# A minibinder against a Flavobacteriaceae response regulator

The target is a response regulator from Flavobacteriaceae, possibly a single domain of the full protein. Its binding site lies on the helices and loops near its C-terminus, together with the nearby N-terminus.

Target sequence: MKMEKLKILLVDDDEDDRQFFADALDSLDMNTELVQLTDGEACLEYMNLYKNDGPNLLFLDLNMPIMNGFQCLERIRQQAEFNDVTIAIYSTSGAEKDIDETFNKGANIYLKKPASFQDLKNSLRQVIKTNWTYQKNDFSKENFLLKV

Starting binder, 94 residues: MTPEEIVEKALRTLKRDHPEVSSLVIFDLEVLKIAIEKMKAHKDEEDEEGSAYAGFDYLIRQTLKDIEDSVPDQPKDTQRVILQFIKDAREALQ

Here is the predicted structure of the unmutated complex.
């Protein structure tokens, strides 16, 4: 029995972080499709081009050139057609200010970039399971910051 | 016991008596609670390939495996509780 393919978009300007993420995702042996982009403007362009066949799950870095993650998040959530996309912030920052701001702007999950490969695998598994099980209204401040 | 009751009992027992249990195990038990509920809500699709029912059924089986794989990393007393839960849950979900 086969799970339906999960479309994942990773938006991060750091090539090493993108590769680390991709390797961890591949190791999970889950039926996924990964699209990698380098900034918020590219993210918006991709989502608008494929609005009828876009990603189910978006991992969004905060610190990026051109359009940063805060700006990108805000722009996405201003467009009703993207309300059902699960947005996981994927950032090196653990600052409470950043966590609070992204929650208030409509992100669903905050994932501080794990340092170890195993922690990243566990985090990705948790985010994917959350995306499969939770409705939009099930996301709350209490379970916003992913605990690894 | 129903599968839902088995999961709820495991959550209560682990949170009450085994506070050192991995947070990943607790997370997975919460996933099971939701996935079982959603699978039952789509029971009319039971024989349909690619259905929501099939997806939640797979998620349940994979999540039970993930909990079971975590057992060696748990304290000894906690291992016994988790293994009994896995056995009971799989039997009830047949």
């Amino acid at each position: 029995m086969k799970m339906e393919k999960l479309k994942i978009l990773l938006v991060d300007d750091d090539e090493d972080d993108r590769q680390f993420f991709a390797d961890a995702l591949d190791s999970l042996d889950m039926n996924t499709e990964l699209v990698q982009l380098t900034d918020g403007e590219a993210c918006l362009e991709y989502m608008n081009l494929y609005k009828n066949d876009g990603p189910n799950l978006l991992f969004l870095d905060l610190n990026m050139p051109i359009m940063n993650g805060f700006q990108c998040l805000e722009r996405i959530r201003q467009q009703a057609e993207f309300n059902d996309v699960t947005i996981a912030i994927y950032s090196t920052s653990g600052a409470e200010k950043d966590i609070d701001e992204t929650f208030n702007k409509g992100a669903n999950i905050y994932l501080k970039k794990p340092a170890s490969f195993q922690d990243l695998k566990n985090s990705l598994r948790q985010v994917i399971k959350t995306n499969w099980t939770y409705q939009k209204n099930d996301f709350s401040k209490e379970n916003f910051l992913l605990k690894v | 016991m129903t599968p839902e009751e088995i999961v709820e009992k495991a959550l209560r027992t682990l949170k009450r008596d085994h506070p050192e249990v991995s947070s990943l195990v607790i997370f997975d038990l919460e996933v099971l609670k939701i996935a079982i509920e959603k699978m039952k809500a789509h029971k009319d699709e039971e024989d349909e390939e690619g259905s929501a029912y099939a997806g939640f059924d797979y998620l349940i089986r994979q999540t039970l495996k993930d909990i079971e794989d975590s057992v060696p990393d748990q304290p000894k007393d906690t291992q016994r509780v988790i293994l009994q839960f896995i056995k009971d849950a799989r039997e009830a979900l047949q």

All complexes described here were modeled, and every binding outcome is a prediction drawn from those models. At each step a script made swaps in the running best, initially the starting binder, and the variant was compared with it.

## Helix 2 and the facing side of helix 3

Step 1 introduced V31I and G55K, and predicted affinity was higher than for the starting binder. In binder helix 2, V31 had rested against the target's K129, and the longer isoleucine reached T133 too. In helix 3, G55 had only grazed the target's M3, whereas lysine lay against it, although the binder's A54 lost the target's M1. Both swaps plausibly filled spare room, and both were carried forward.

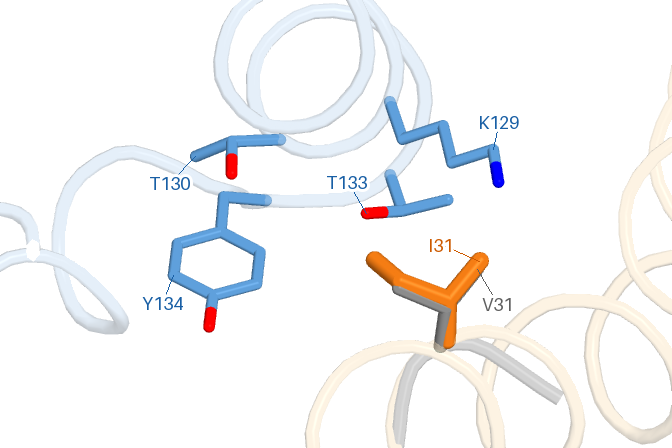
V31I near the target's K129, T130, T133 and Y134, with the old side chain gray, the new one orange and target residues blue. Only one of the repeated predictions is pictured each time, with dashes for its possible hydrogen bonds; the text follows the consensus of the predictions, so the two can differ.

Carrying L24D and F27Q in step 2, the binder formed a weaker predicted interaction than the running best. Leucine had fitted against the target's N122 and Q126, which aspartate hardly reached. Q27 kept the target's Q126 but exchanged K129 for L146. New hydrogen bonds, from binder S23 to the target's K147 backbone and binder D28 to Q126, apparently could not repay the loss of hydrophobic surface on helix 2.

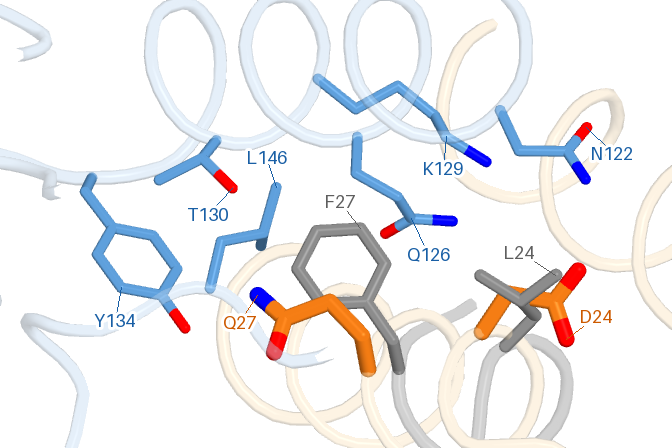
L24D and F27Q with the target's N122, Q126, K129 and L146.

In step 3, L24H with D66T seemed to diminish predicted affinity sharply. Histidine only skimmed the target's N122 and Q126. On helix 3, D66 had formed salt bridges with the target's R125 and K129, and the uncharged threonine gave these up. Removing an acid from beside a basic patch was probably costly, though its share could not be separated from that of L24H.

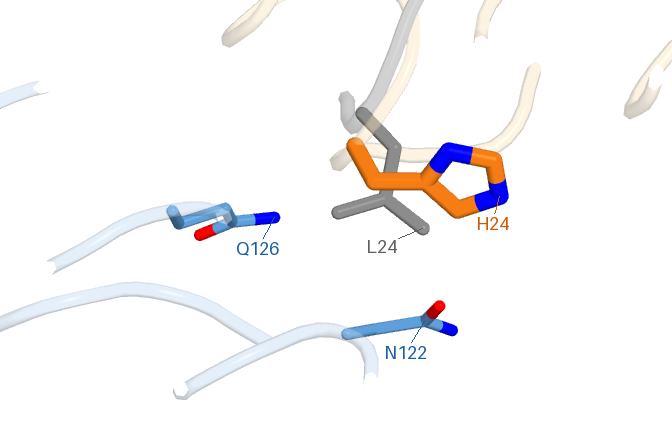
L24H beside the target's N122 and Q126.

## The target's N-terminus and the ends of the interface

Step 4 made F56Y and Y58F in helix 3, and the predicted verdict was an improved binder. F56 had been in marginal contact with the target's W132, and the added hydroxyl allowed a hydrogen bond to that residue's backbone. Y58 had touched the target's M1 and M3, while phenylalanine settled among M3, M30 and W132, a greasy patch likely to suit a plain ring. Binder G50 also gained a backbone hydrogen bond with the target's K2. This variant became the running best.

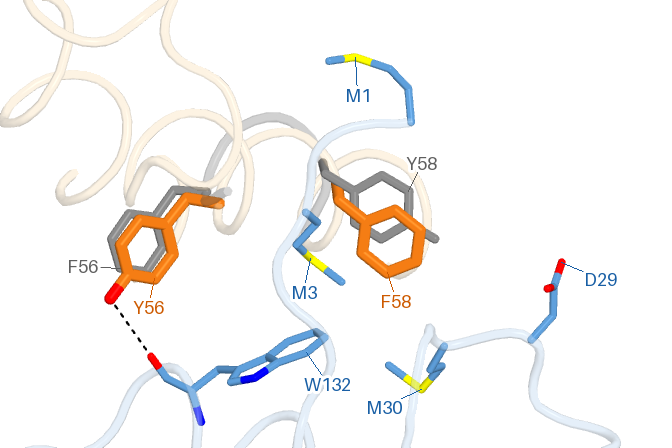
F56Y and Y58F with the target's M1, M3, M30 and W132.

The step 5 variant, L24K with E49D, was predicted to associate less readily than the running best. Lysine brushed the target's N122 and lost Q126. In a binder loop, E49 had lain along the target's K2, but the shorter aspartate held no lasting contact. Like aspartate and histidine before it, lysine seemed a poor substitute for the compact, nonpolar leucine at position 24.

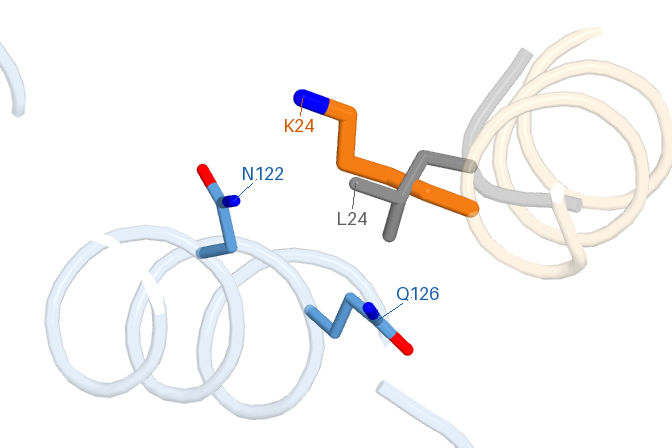
L24K next to the target's N122 and Q126.

Step 6 modeled K15R and I34V, which appeared to impair binding. Position 15, in helix 1, stayed clear of the target with either side chain. In helix 2, valine met the target's T133 and Y134 just as isoleucine had, so the swapped residues' contacts did not explain the result. Elsewhere, binder K38 traded the target's T133 for a salt bridge with D138, binder K55 left W132, and the backbone bond to the target's K2 disappeared.

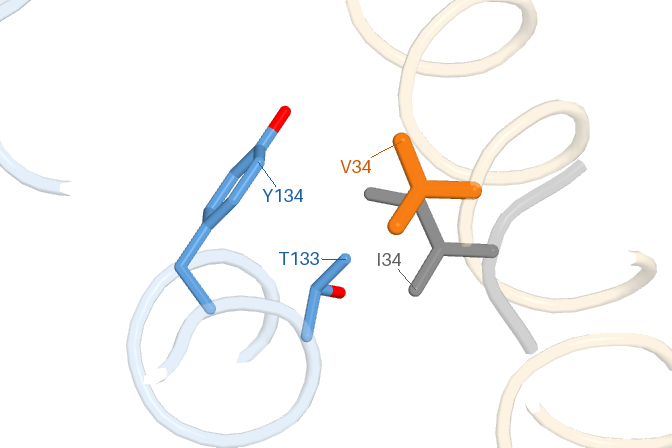
I34V with the target's T133 and Y134.

## Around the target's W132 and T133

Step 7 combined I31T and I34F, and predicted affinity was far lower than for the running best. The smaller, polar T31 nearly lost the target's K129 and T133, while F34 kept T133 but not Y134. Binder Y56 also lost its hydrogen bond to the target's W132. This face of helix 2 appeared to depend on the shape of its isoleucines.

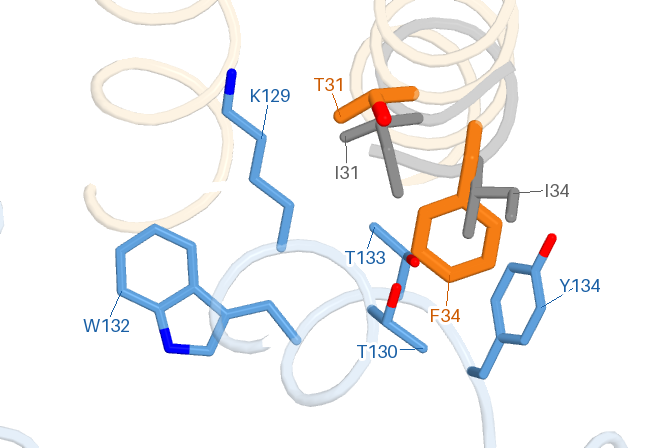
I31T and I34F facing the target's K129, W132, T133 and Y134.

With F58L and T63E in step 8, the binder's predicted interaction roughly matched that of the running best. The binder shifted on the target, and L58 touched the target's M1 in place of M3, M30 and W132. Also in helix 3, T63 had scarcely reached the target's K129, whereas glutamate lay against it and made a salt bridge. That gain may have offset the missing ring. Neither swap was kept.

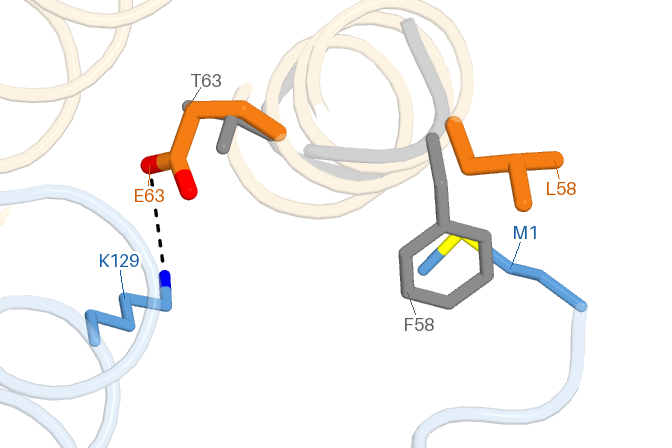
F58L and T63E near the target's M1 and K129, with the old binder laid onto the new pose.

K55P and F58K, in step 9, seemed to reduce predicted affinity greatly. K55 had spanned the target's M3 and W132, while proline met M1 and M3. K58 found no stable partner, the binder moved, and the hydrogen bonds to the target's K2 and W132 backbones were lost. A charge probably suited the hydrophobic patch poorly, and proline may have strained helix 3.

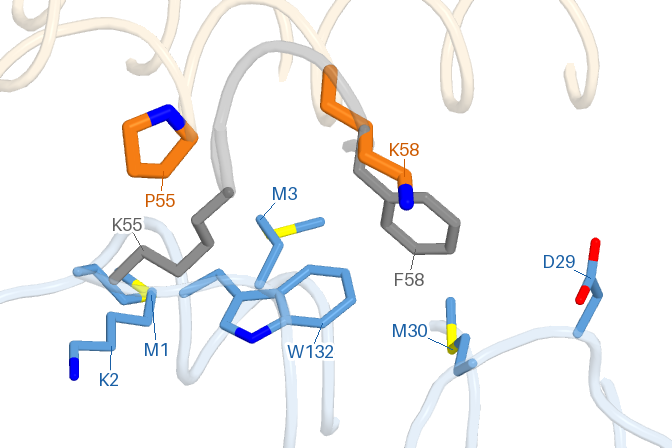
K55P and F58K with the target's M1, M3, M30 and W132.

For K38R and A54Q in step 10, the predicted verdict was an impaired binder. In helix 2, K38 had leaned on the target's T133. Arginine hydrogen-bonded to that residue's backbone, touched Q135 and paired with D138. A54 had been just within reach of the target's K2, and glutamine lay against M1. However, binder F58 left the target's W132, and the backbone bonds to K2 and W132 broke, suggesting that gains at the rim had unseated helix 3.

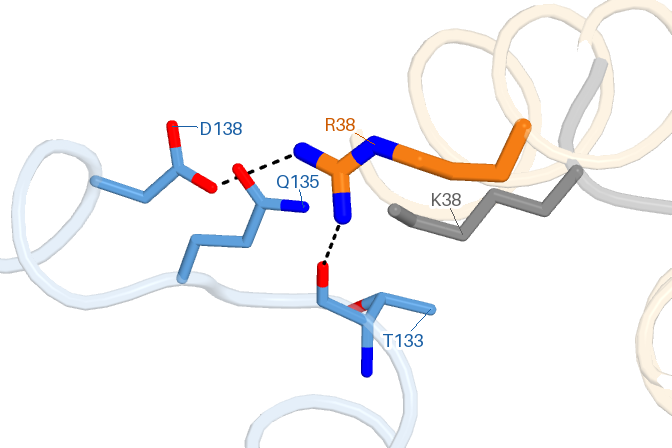
K38R with the target's T133, Q135 and D138.

## Helix 3 opposite the target's M30 and R125

The L59I and Q62F variant of step 11 was predicted to associate far more readily than the running best. Q62 had only brushed the target's D29, but phenylalanine nestled among M30, R125, K129 and W132. I59 kept leucine's contact with the target's W132 and gave up K129. The ring was the likelier source of the gain, since methionine, tryptophan and the long stems of basic residues make a good hydrophobic pocket, though it was not tested alone. Both swaps entered the running best.

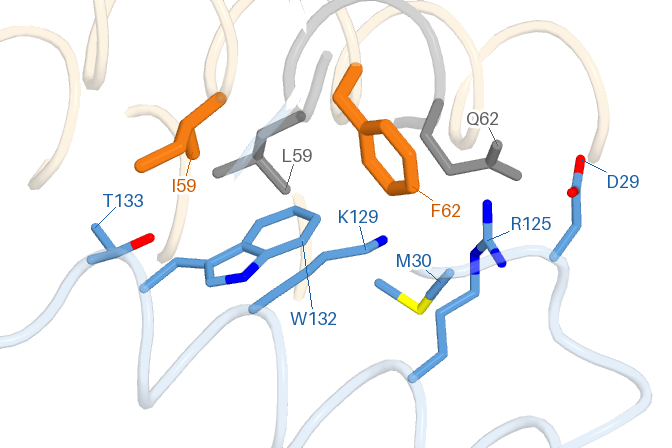
L59I and Q62F among the target's D29, M30, R125, K129 and W132.

Step 12 modeled F58L and F62P, which appeared to impair binding severely. F58 had by then covered the target's M1, M3 and W132, and leucine retained only a faint contact with W132. Proline left the neighboring pocket empty and may have distorted the helix. Binder D66 also lost its salt bridge with the target's R125. Since F58L had been tolerated alongside T63E in an earlier background, F62P was the stronger suspect.

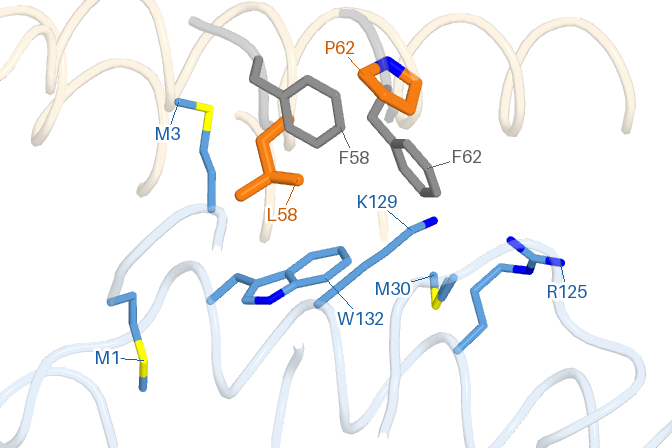
F58L and F62P with the target's M1, M3, M30, R125, K129 and W132.

Step 13 paired I34Y with F62H, and predicted affinity was much lower. Tyrosine preserved isoleucine's contacts with the target's T133, Y134 and D138, adding hydrogen bonds to D138 and the Q135 backbone. H62 failed to stay against the target, and the salt bridge from binder D66 to the target's R125 broke again. A smaller, more polar ring apparently could not replace phenylalanine, and the new bonds did not compensate.

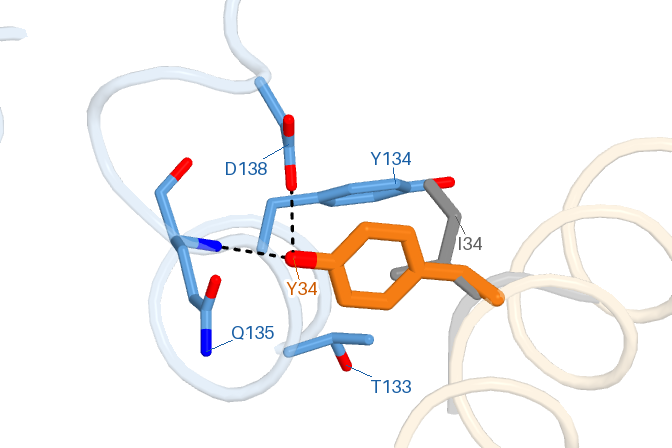
I34Y beside the target's T133, Y134, Q135 and D138.

## The basic patch and the hydrophobic surface beside it

Carrying D28F and A54Q in step 14, the binder made a far weaker predicted interaction than the running best. In helix 2, F28 lay against the target's R125 and K129 but sacrificed aspartate's salt bridge with K129. Q54 held the target's M1 more loosely than alanine had. Binder F62 lost the target's R125 and binder F58 lost W132, so the new ring may have disturbed existing packing as well as removing a useful charge.

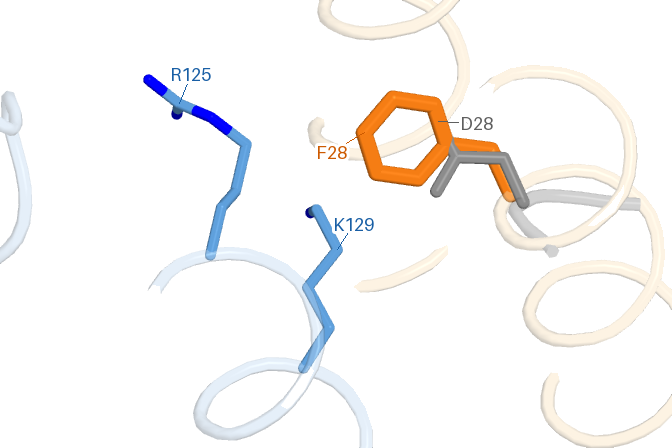
D28F against the target's R125 and K129.

In step 15, A54V with F62E seemed to lower predicted affinity. Valine touched the target's M1, as alanine had. Glutamate made no sustained contact, despite the target's R125 and K129 being nearby. As with proline and histidine, the pocket went unfilled, suggesting that it called for nonpolar bulk more than an opposite charge.

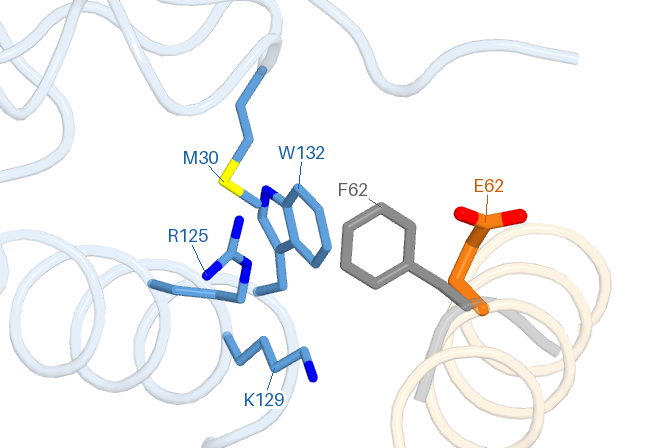
F62E near the target's M30, R125, K129 and W132.

Step 16 introduced A35F and K55H, and the predicted verdict was a badly impaired binder. In helix 2, A35 had hardly met the target's T133, whereas phenylalanine pressed against both W132 and T133. H55 kept lysine's contact with the target's M3. Meanwhile, binder I31 lost the target's T133, I34 lost Y134, and K38 lost its hydrogen bond to Q135. The bulky ring may have wedged helix 2 away from the surface.

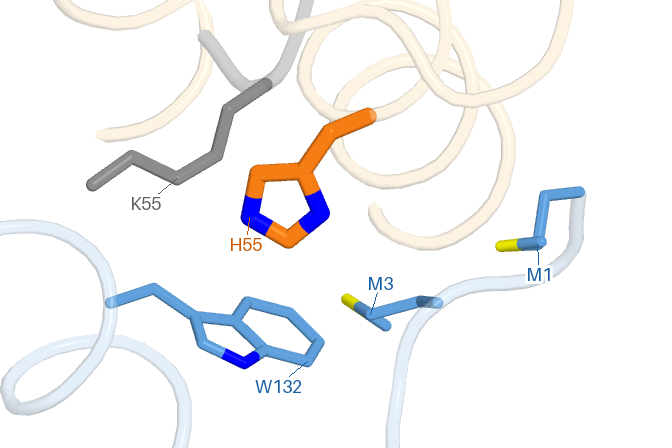
K55H with the target's M1, M3 and W132.

## The whole interface

The best design overall came from step 11 and carried V31I, G55K, F56Y, Y58F, L59I and Q62F. It was predicted to bind far better than the starting binder, with a confidently modeled interface.

Final binder: MTPEEIVEKALRTLKRDHPEVSSLVIFDLEILKIAIEKMKAHKDEEDEEGSAYAKYDFIIRFTLKDIEDSVPDQPKDTQRVILQFIKDAREALQ

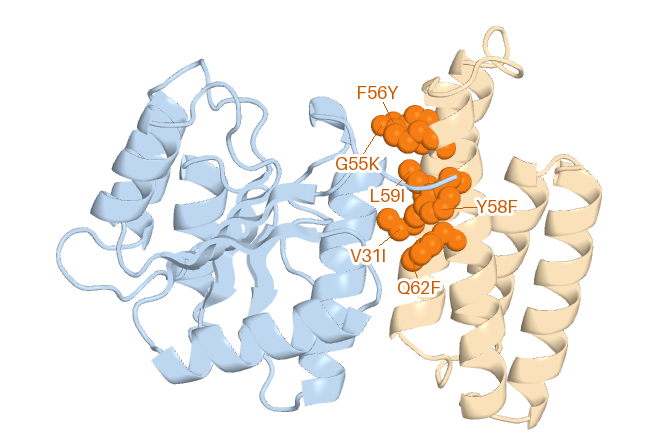
The final complex, with the target pale blue, the binder pale orange and side chains that differ from the start shown as orange spheres.

Because swaps came in pairs, preferences at single positions remain inferences. On helix 3, the predictions favor phenylalanine at 62, between the target's M30, R125, K129 and W132. Beside it they favor the binder's hydrophobic F58 and I59 against the target's W132, with K55 over the target's M3, Y56 against T133 and a small residue at 54.

On helix 2, they favor leucine at 24 against the target's N122 and Q126, F27 against Q126 and L146, and isoleucines at 31 and 34 along the target's K129, T133 and Y134. Charge pairing completes the interface, with binder D28 and D66 facing the target's K129, D66 also reaching R125, and binder K38 facing D138.

The predictions disfavor polar or charged residues at binder positions 24 and 62, lysine at 58, proline in helix 3, added bulk at 35, and loss of the acid at 28 or 66. Extra hydrogen bonds at the rim did not rescue variants that gave up hydrophobic packing.